# A nanobody against a gammaproteobacterial DUF721 protein

The starting design was a 121-residue nanobody (VHH) modelled against a largely helical surface of a DUF721 domain-containing protein from Gammaproteobacteria.

Target sequence: MASDRRREGRRAARVVKDLLEERHRPRNALERLVKHAALRESWTEQLRAVLPPAIAPHCSVGDMDGARLTIHVVDSSWATRLRFELPKVEPALRALGDFAAVEEIRIRTAP

Starting design: QVQLVESGGGSVQAGGSLRLSCAASGVTSSILTMGWFRQAPGKQREFVAAINLKDGKTYYADSVKGRFTITRDNAKNTMYLQMDSLKPEDTAVYYCNAGVKVGPGRSESYWGQGTQVTVSS

Backbone model:
Amino acid sequence: MASDRRREGRRAARVVKDLLEERHRPRNALERLVKHAALRESWTEQLRAVLPPAIAPHCSVGDMDGARLTIHVVDSSWATRLRFELPKVEPALRALGDFAAVEEIRIRTAP
Amino acid sequence: QVQLVESGGGSVQAGGSLRLSCAASGVTSSILTMGWFRQAPGKQREFVAAINLKDGKTYYADSVKGRFTITRDNAKNTMYLQMDSLKPEDTAVYYCNAGVKVGPGRSESYWGQGTQVTVSS
């Protein structure tokens, strides 16, 4: 019973890794949902790589829809700090491959 | 398949210089941007420098402005990072990154494997 859960966890992690790789194309709606969730995690890691270290843990990628990036921030205090830093961060964001086509950045509080 | 290969890393004493190279191959669509990131042990990966390949504008982290210069050789599809006045805090693995257009409002990133830069005091 416990080994089945560990094997299922490893299989799920491997499926997520395969879905993140560009050459693996999702074949159904479930794979598309899993790939999108995995992409949000990867986008969040990349976003945090360009943010000041004090701000990074309080921010995550909510969605990327066309040329619009939505950043979720844990509260309004951190959202205000991010807005102040955003002009410096934006060029760094656009230097990341997944963000290179972003034209609009929207900030939302999402505890 | 897009591949990025970094070179030029190594060890140098503080005040010294290094030049990193990133060669892109297998590119079948537009490269929108190329850049450098670095990661020191126990730290988050941080932005270093980037160049927008459409307009040629360059961007630098505050910590490297005036010391580092990013350039591109379009003929060779190669990007360079000239690193002058190196400090021990510049010690990190340096990663090349490229953003490639894959659709309207969409890009995908490609990363090199990294090259080690070590600056001794």
């Amino acid at each position: 019973m416990a080994s089945d859960r560990r094997r299922e966890g490893r299989r799920a992690a491997r499926v997520v890794k395969d879905l993140l790789e560009e050459r693996h194309r999702p074949r159904n709606a479930l794979e598309r949902l899993v790939k999108h969730a995995a992409l949000r995690e990867s986008w969040t890691e990349q976003l945090r790589a360009v943010l000041p270290p004090a701000i990074a843990p309080h921010c995550s990628v909510g969605d990327m829809d066309g040329a619009r990036l939505t950043i979720h921030v844990v509260d309004s205090s951190w959202a205000t700090r991010l807005r102040f830093e955003l002009p410096k961060v934006e060029p760094a964001l656009r230097a990341l491959g997944d963000f290179a086509a972003v034209e609009e950045i929207r900030i939302r509080t999402a505890p | 398949q897009v591949q990025l290969v970094e070179s030029g890393g190594g060890s140098v004493q503080a005040g010294g210089s290094l030049r990193l190279s990133c060669a892109a191959s297998g590119v079948t669509s537009s490269i929108l941007t190329m850049g450098w990131f670095r990661q020191a042990p126990g730290k988050q990966r941080e932005f270093v420098a980037a160049i927008n390949l459409k307009d040629g504008k360059t961007y630098y982290a505050d910590s490297v402005k005036g010391r580092f210069t990013i350039t591109r050789d379009n003929a060779k599809n190669t990007m360079y990072l000239q690193m002058d006045s190196l400090k021990p805090e510049d010690t990190a693995v340096y990663y090349c990154n490229a953003g490639v257009k894959v659709g309207p409002g969409r890009s995908e990133s490609y990363w090199g494997q990294g090259t080690q830069v070590t600056v001794s005091s």

Numbering is sequential along each chain and follows no antibody scheme. Binder framework residues F37, F47 and W111 covered a hydrophobic patch formed by target V50, A92 and L96. In CDR1, L32 rested against target A100 and T33 against target A95, while CDR2 residues A50 and Y59 met target A95 and P91. CDR3 residues N97, S107 and S109 hydrogen-bonded to the target stretch from G97 to A100, and binder E108 lay beside target E22.

All structures and binding changes here were computed, and none was measured. Each mutant was built on and compared with the baseline, the best design up to that point.

## The far end of CDR3, with CDR1

The first mutant was S107->T + S109->L. Binder S107 had hydrogen-bonded to the backbone of target G97, D98 and A100, while S109 touched target G97 and bonded through its own backbone to target D98. Predicted binding was far weaker. The mutant could not be placed reliably, perhaps because larger side chains crowded this polar network.

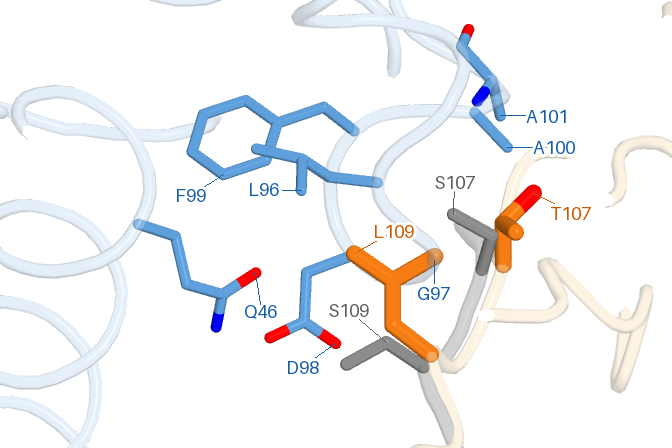
S107->T + S109->L overlaid on the baseline pose near target G97, D98 and A100, with old side chains gray, new ones orange and target residues blue. These views use one predicted model apiece and draw its polar contacts as dashes; the text goes by what most predictions agree on, which may be fewer bonds.

L32->I + S109->L paired the same leucine with a replacement at the CDR1 contact with target A100. This was computed to be highly unfavorable, again without a dependable pose. Leucine at binder 109 was the common suspect, although it was never tested alone.

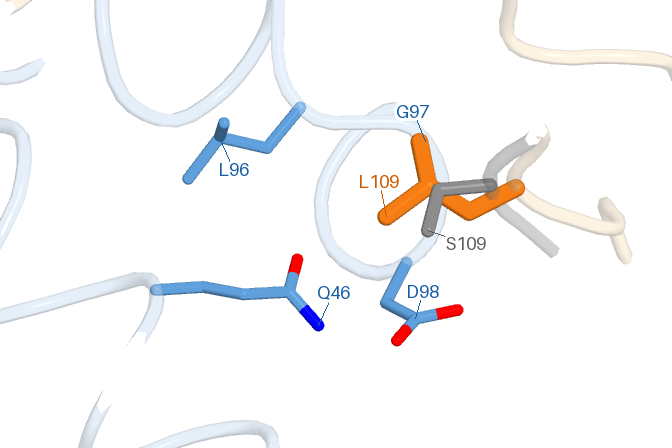
S109->L overlaid on the baseline pose near target Q46, G97 and D98.

E108->R reversed the charge of a binder glutamate that lay against the likewise negative target E22. The replacement was predicted to improve binding, and the mutant became the baseline. R108 only grazed target G97 and D98, but binder S109 gained hydrogen bonds to target D98, and binder G105 formed a backbone bond with target A67. With no salt bridge evident, relief of charge repulsion was the likely benefit.

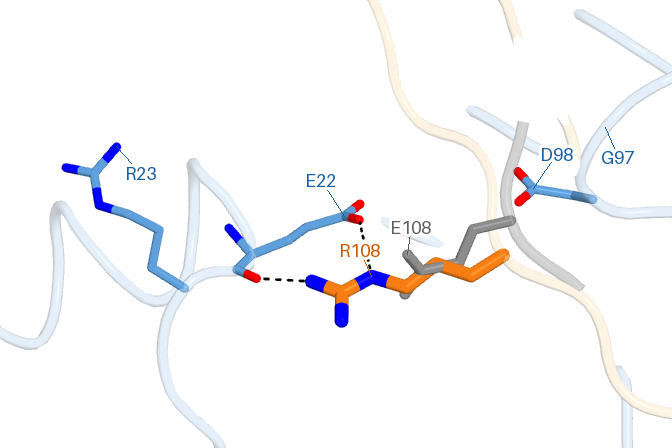
E108->R beside target E22, R23, G97 and D98.

## CDR1, CDR2 and the start of CDR3

Y59->L + N97->S shortened two binder side chains. Y59 by now spanned target P91, A92 and A95, and N97 hydrogen-bonded to the backbone of target G97. The pair was predicted to diminish binding sharply. No trustworthy complex emerged; disturbing both contacts at once may have cost too much in this baseline, but neither replacement could be blamed alone.

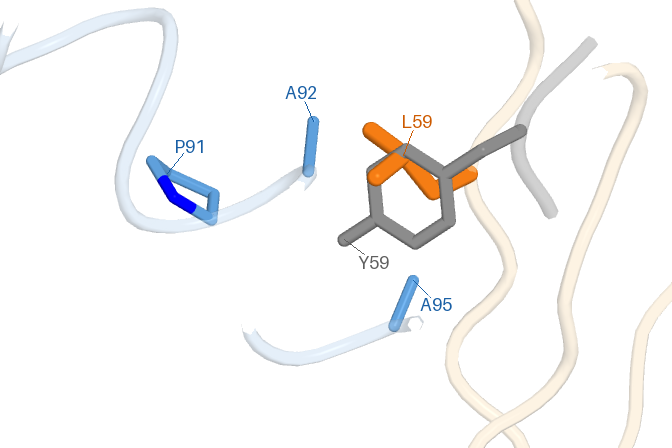
Y59->L beside target P91, A92 and A95.

A98->S added a hydroxyl to a binder residue that only brushed target G97. It was predicted to be harmless but brought no gain, so alanine stayed. The serine kept the same marginal contact and apparently found no hydrogen-bond partner on the target.

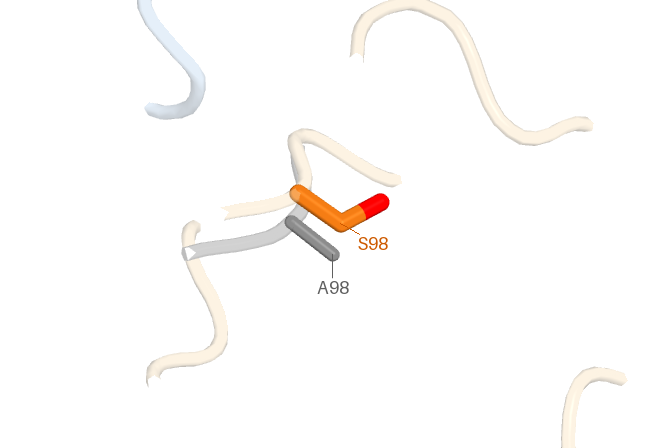
A98->S, with no target residue close enough to draw.

L32->F + K101->R enlarged the binder residue on target A100 and exchanged a CDR3 lysine that had no consistent target contact. Predicted binding was weaker. F32 still met target A100, and R101 just reached target A101. Binder F37 gained contact with target A49, while binder G105 lost its bond to target A67, a possible source of the decline.

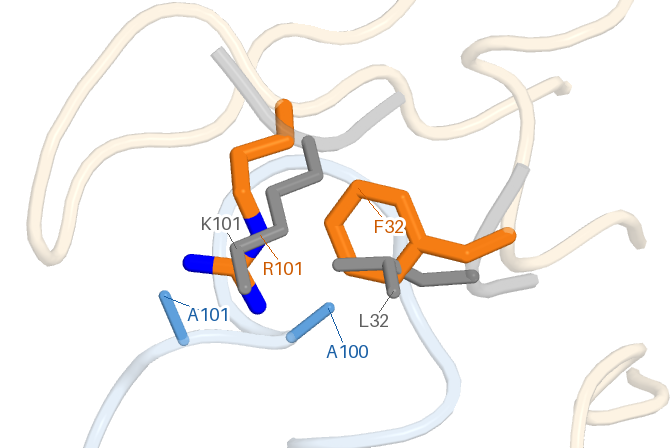
L32->F + K101->R near target A100 and A101.

A50->F + G99->Y put aromatic rings at two small binder positions, the first resting on target A95 and the second skimming target G97. The combination was predicted to be very harmful. It gave no reliable pose to explain why, though added bulk or the loss of glycine's flexibility may have distorted CDR3.

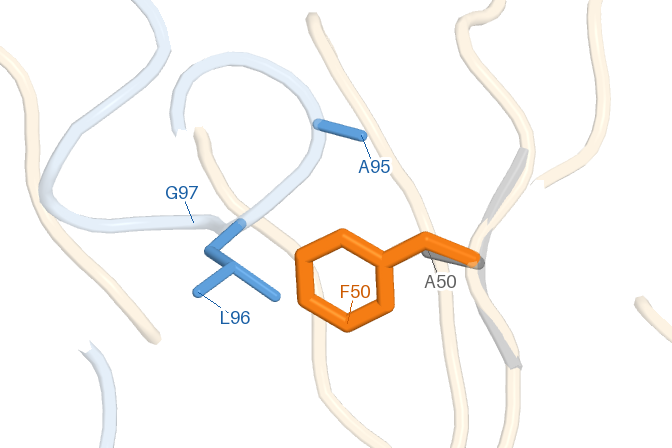
A50->F overlaid on the baseline pose near target A95, L96 and G97.

## Along CDR3 and its neighboring loops

R108->K kept the positive charge at a binder position lightly touching target G97 and D98. Predicted binding was essentially unchanged, and arginine was retained. The lysine hydrogen-bonded to the backbone of target E21. The tie suggested that, in this pose, avoiding a negative charge mattered more than the choice of basic residue.

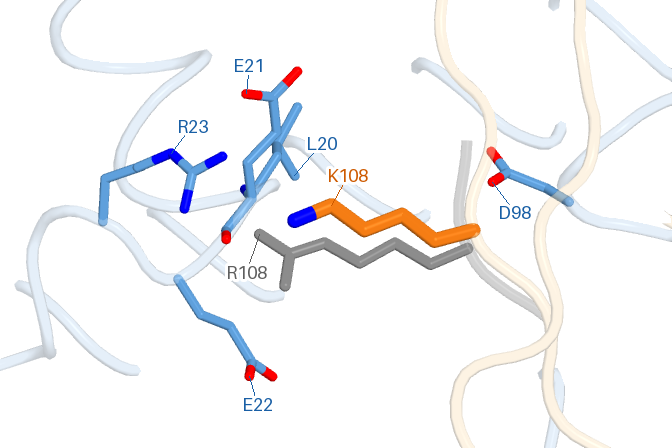
R108->K near target E21, E22 and D98.

L32->F + R106->H combined the phenylalanine opposite target A100 with replacement of a binder arginine that grazed target G66 and A101. The mutant was computed to be unfavorable. F32 had no stable target contact, and H106 only brushed target A101. Binder F37 and F47 gained interactions with target A49, but F47 left target L96, and CDR2 lost contacts with target A92 and A95. Those losses may have outweighed the gains.

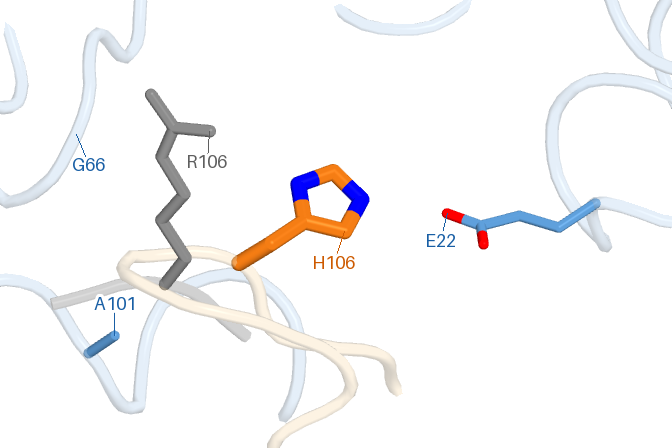
R106->H near target E22, G66 and A101.

A98->T placed a branched side chain on the binder at the fringe of target G97. The effect was computed to be neutral, and the baseline stood. Like alanine and serine, threonine hardly met the target, suggesting that this side chain contributed little.

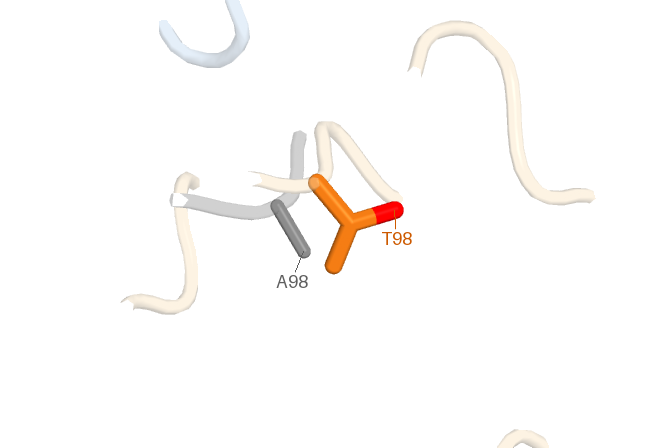
A98->T, with no target residue within drawing distance.

N97->P + R108->S replaced the binder asparagine bonded to the backbone of target G97 and the arginine loosely touching target G97 and D98. It was predicted to impair binding severely, and the mutant's placement was uncertain. Proline, which lacks a backbone NH, plausibly disrupted the strand entering CDR3, though the lost charge could also have mattered.

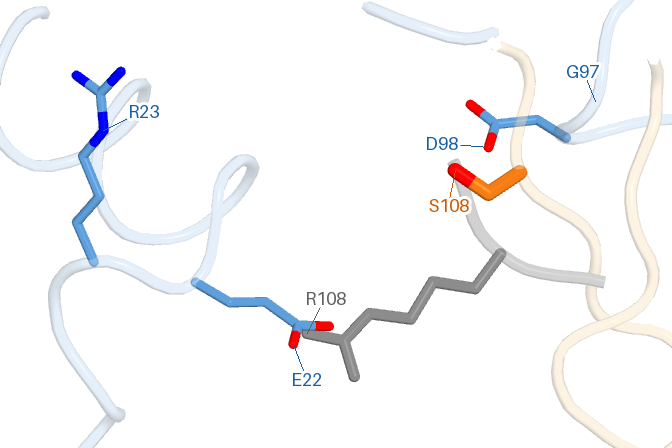
R108->S near target E22, R23, G97 and D98.

A50->Y + N97->S altered the binder's contact with target A95 and its hydrogen bond to target G97. Predicted binding was weaker. In a shifted pose, Y50 lay against target P91 and A95, while S97 only skimmed target A95. Binder S107 gained a bond to the backbone of target A101, which apparently did not repay the lost bonds from binder 97 to target G97 and from binder G105 to target A67.

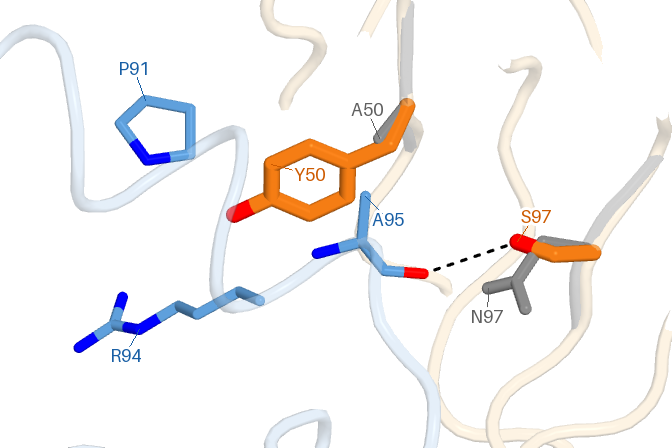
A50->Y + N97->S near target P91, R94 and A95, with the old binder overlaid on the new pose.

G99->P changed only the binder glycine that lightly touched target G97. It was predicted to be strongly harmful and yielded no credible pose. Since the mutant carrying tyrosine here fared similarly, the position probably needed glycine's small size or backbone freedom.

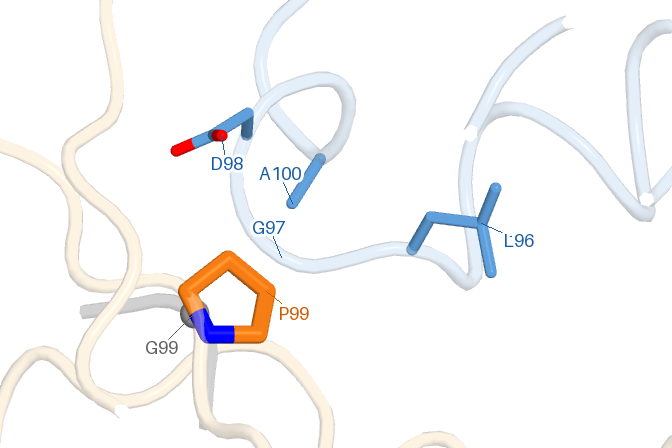
G99->P overlaid on the baseline pose near target L96, G97, D98 and A100.

## The CDR1 and CDR2 flanks

L32->F + Y59->L enlarged the binder side chain on target A100 and trimmed the one across target P91, A92 and A95. Together they were predicted to boost binding greatly, and this mutant became the baseline.

The pose shifted, with F32 on target A100 and L59 on target P91 and A92. Binder F37 reached target A49, while F47 traded packing against target A49 and L96 for a backbone hydrogen bond to that A49 and contact with target A92. Binder T33 lost its bond to target A95. The new seating probably suited the pair, but neither replacement was isolated, and both had appeared in weaker mutants. The framework gains had also accompanied L32->F + R106->H, so they could not explain the result alone.

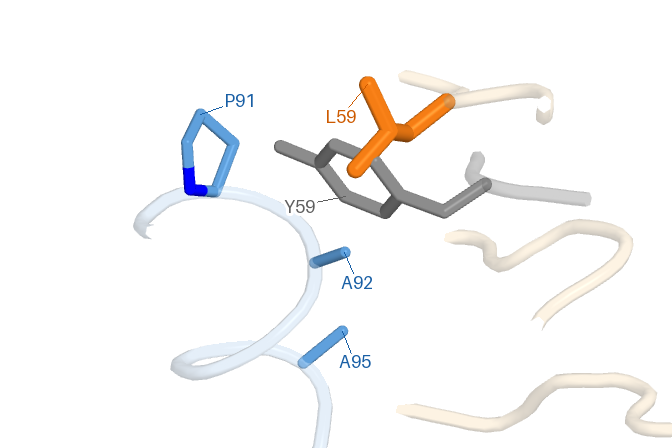
Y59->L against target P91, A92 and A95.

## CDR3 beside target E22 and Q46, with CDR1

F32->W + R108->K enlarged the binder ring on target A100 and exchanged the arginine, which in the new baseline formed a salt bridge with target E22. Predicted binding was much weaker. W32 scarcely reached target A100, and K108 lost the salt bridge, merely brushing target E21, G97 and D98. Binder L59 also left target A92. Tryptophan may have been too large, or lysine, tolerated earlier, may have suited this pose less well.

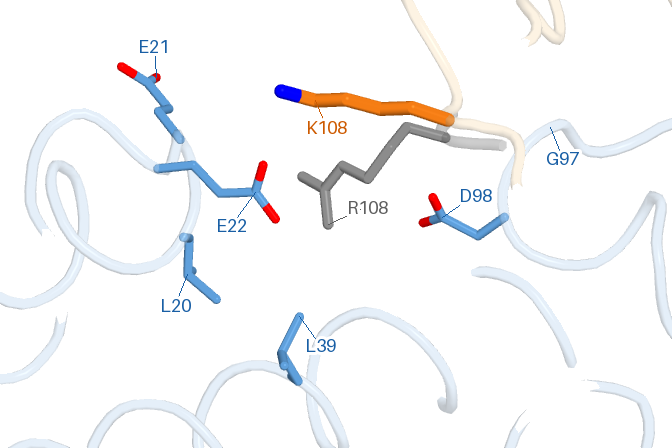
R108->K near target E21, E22, G97 and D98.

N97->S + S109->T changed both ends of CDR3. Binder N97 now only grazed target A95 and L96, whereas S109 hydrogen-bonded to target Q46, G97 and D98. The pair was predicted to be helpful and was carried forward. S97 made no lasting target contact, while T109 preserved the hydrogen bonds and added packing against target Q46. Threonine's extra methyl group was a plausible cause, although the replacements were not separated.

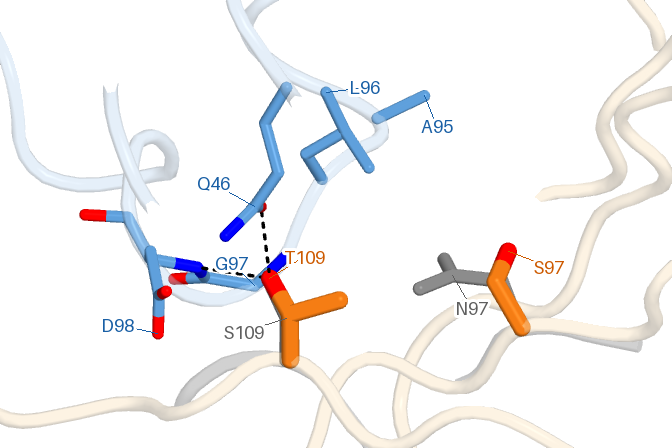
N97->S + S109->T near target Q46, A95, L96, G97 and D98.

## The interface as a whole

The best design carried L32->F + Y59->L + N97->S + E108->R + S109->T. Its interface was modelled with confidence, and its predicted binding was far stronger than that of the starting design.

Final design: QVQLVESGGGSVQAGGSLRLSCAASGVTSSIFTMGWFRQAPGKQREFVAAINLKDGKTLYADSVKGRFTITRDNAKNTMYLQMDSLKPEDTAVYYCSAGVKVGPGRSRTYWGQGTQVTVSS

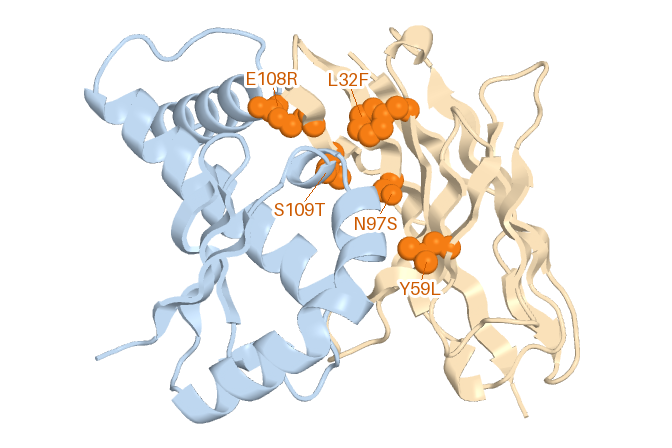
The final complex, with the target pale blue, the binder pale orange and side chains that differ from the start as orange spheres.

The predictions favored a hydrophobic face bordered by a polar CDR3. Binder F37, F47 and W111 covered target A49, V50, A92 and L96, and binder Q44 bonded to the backbone of target R48, though none of these was varied. On the flanks, phenylalanine at binder 32 and leucine at 59 were favored as a pair, meeting target A100 and the P91 and A92 patch respectively.

In CDR3, the favored design used small hydroxyl side chains at binder 107 and 109 to bond to the target backbone around G97 and D98, with T109 also engaging target Q46. The best-isolated preference was for a basic residue over glutamate at binder 108, where arginine finally paired with target E22. Binder 98 accepted alanine, serine or threonine equally.

The predictions argued against a negative charge at binder 108 and proline at 99. With less certainty, because they came in pairs, they also disfavored leucine at binder 109, tryptophan at 32, proline at 97 and aromatics at 50 or 99. L32->F, Y59->L and N97->S each appeared in both predicted gains and predicted losses, so their value depended on the surrounding design.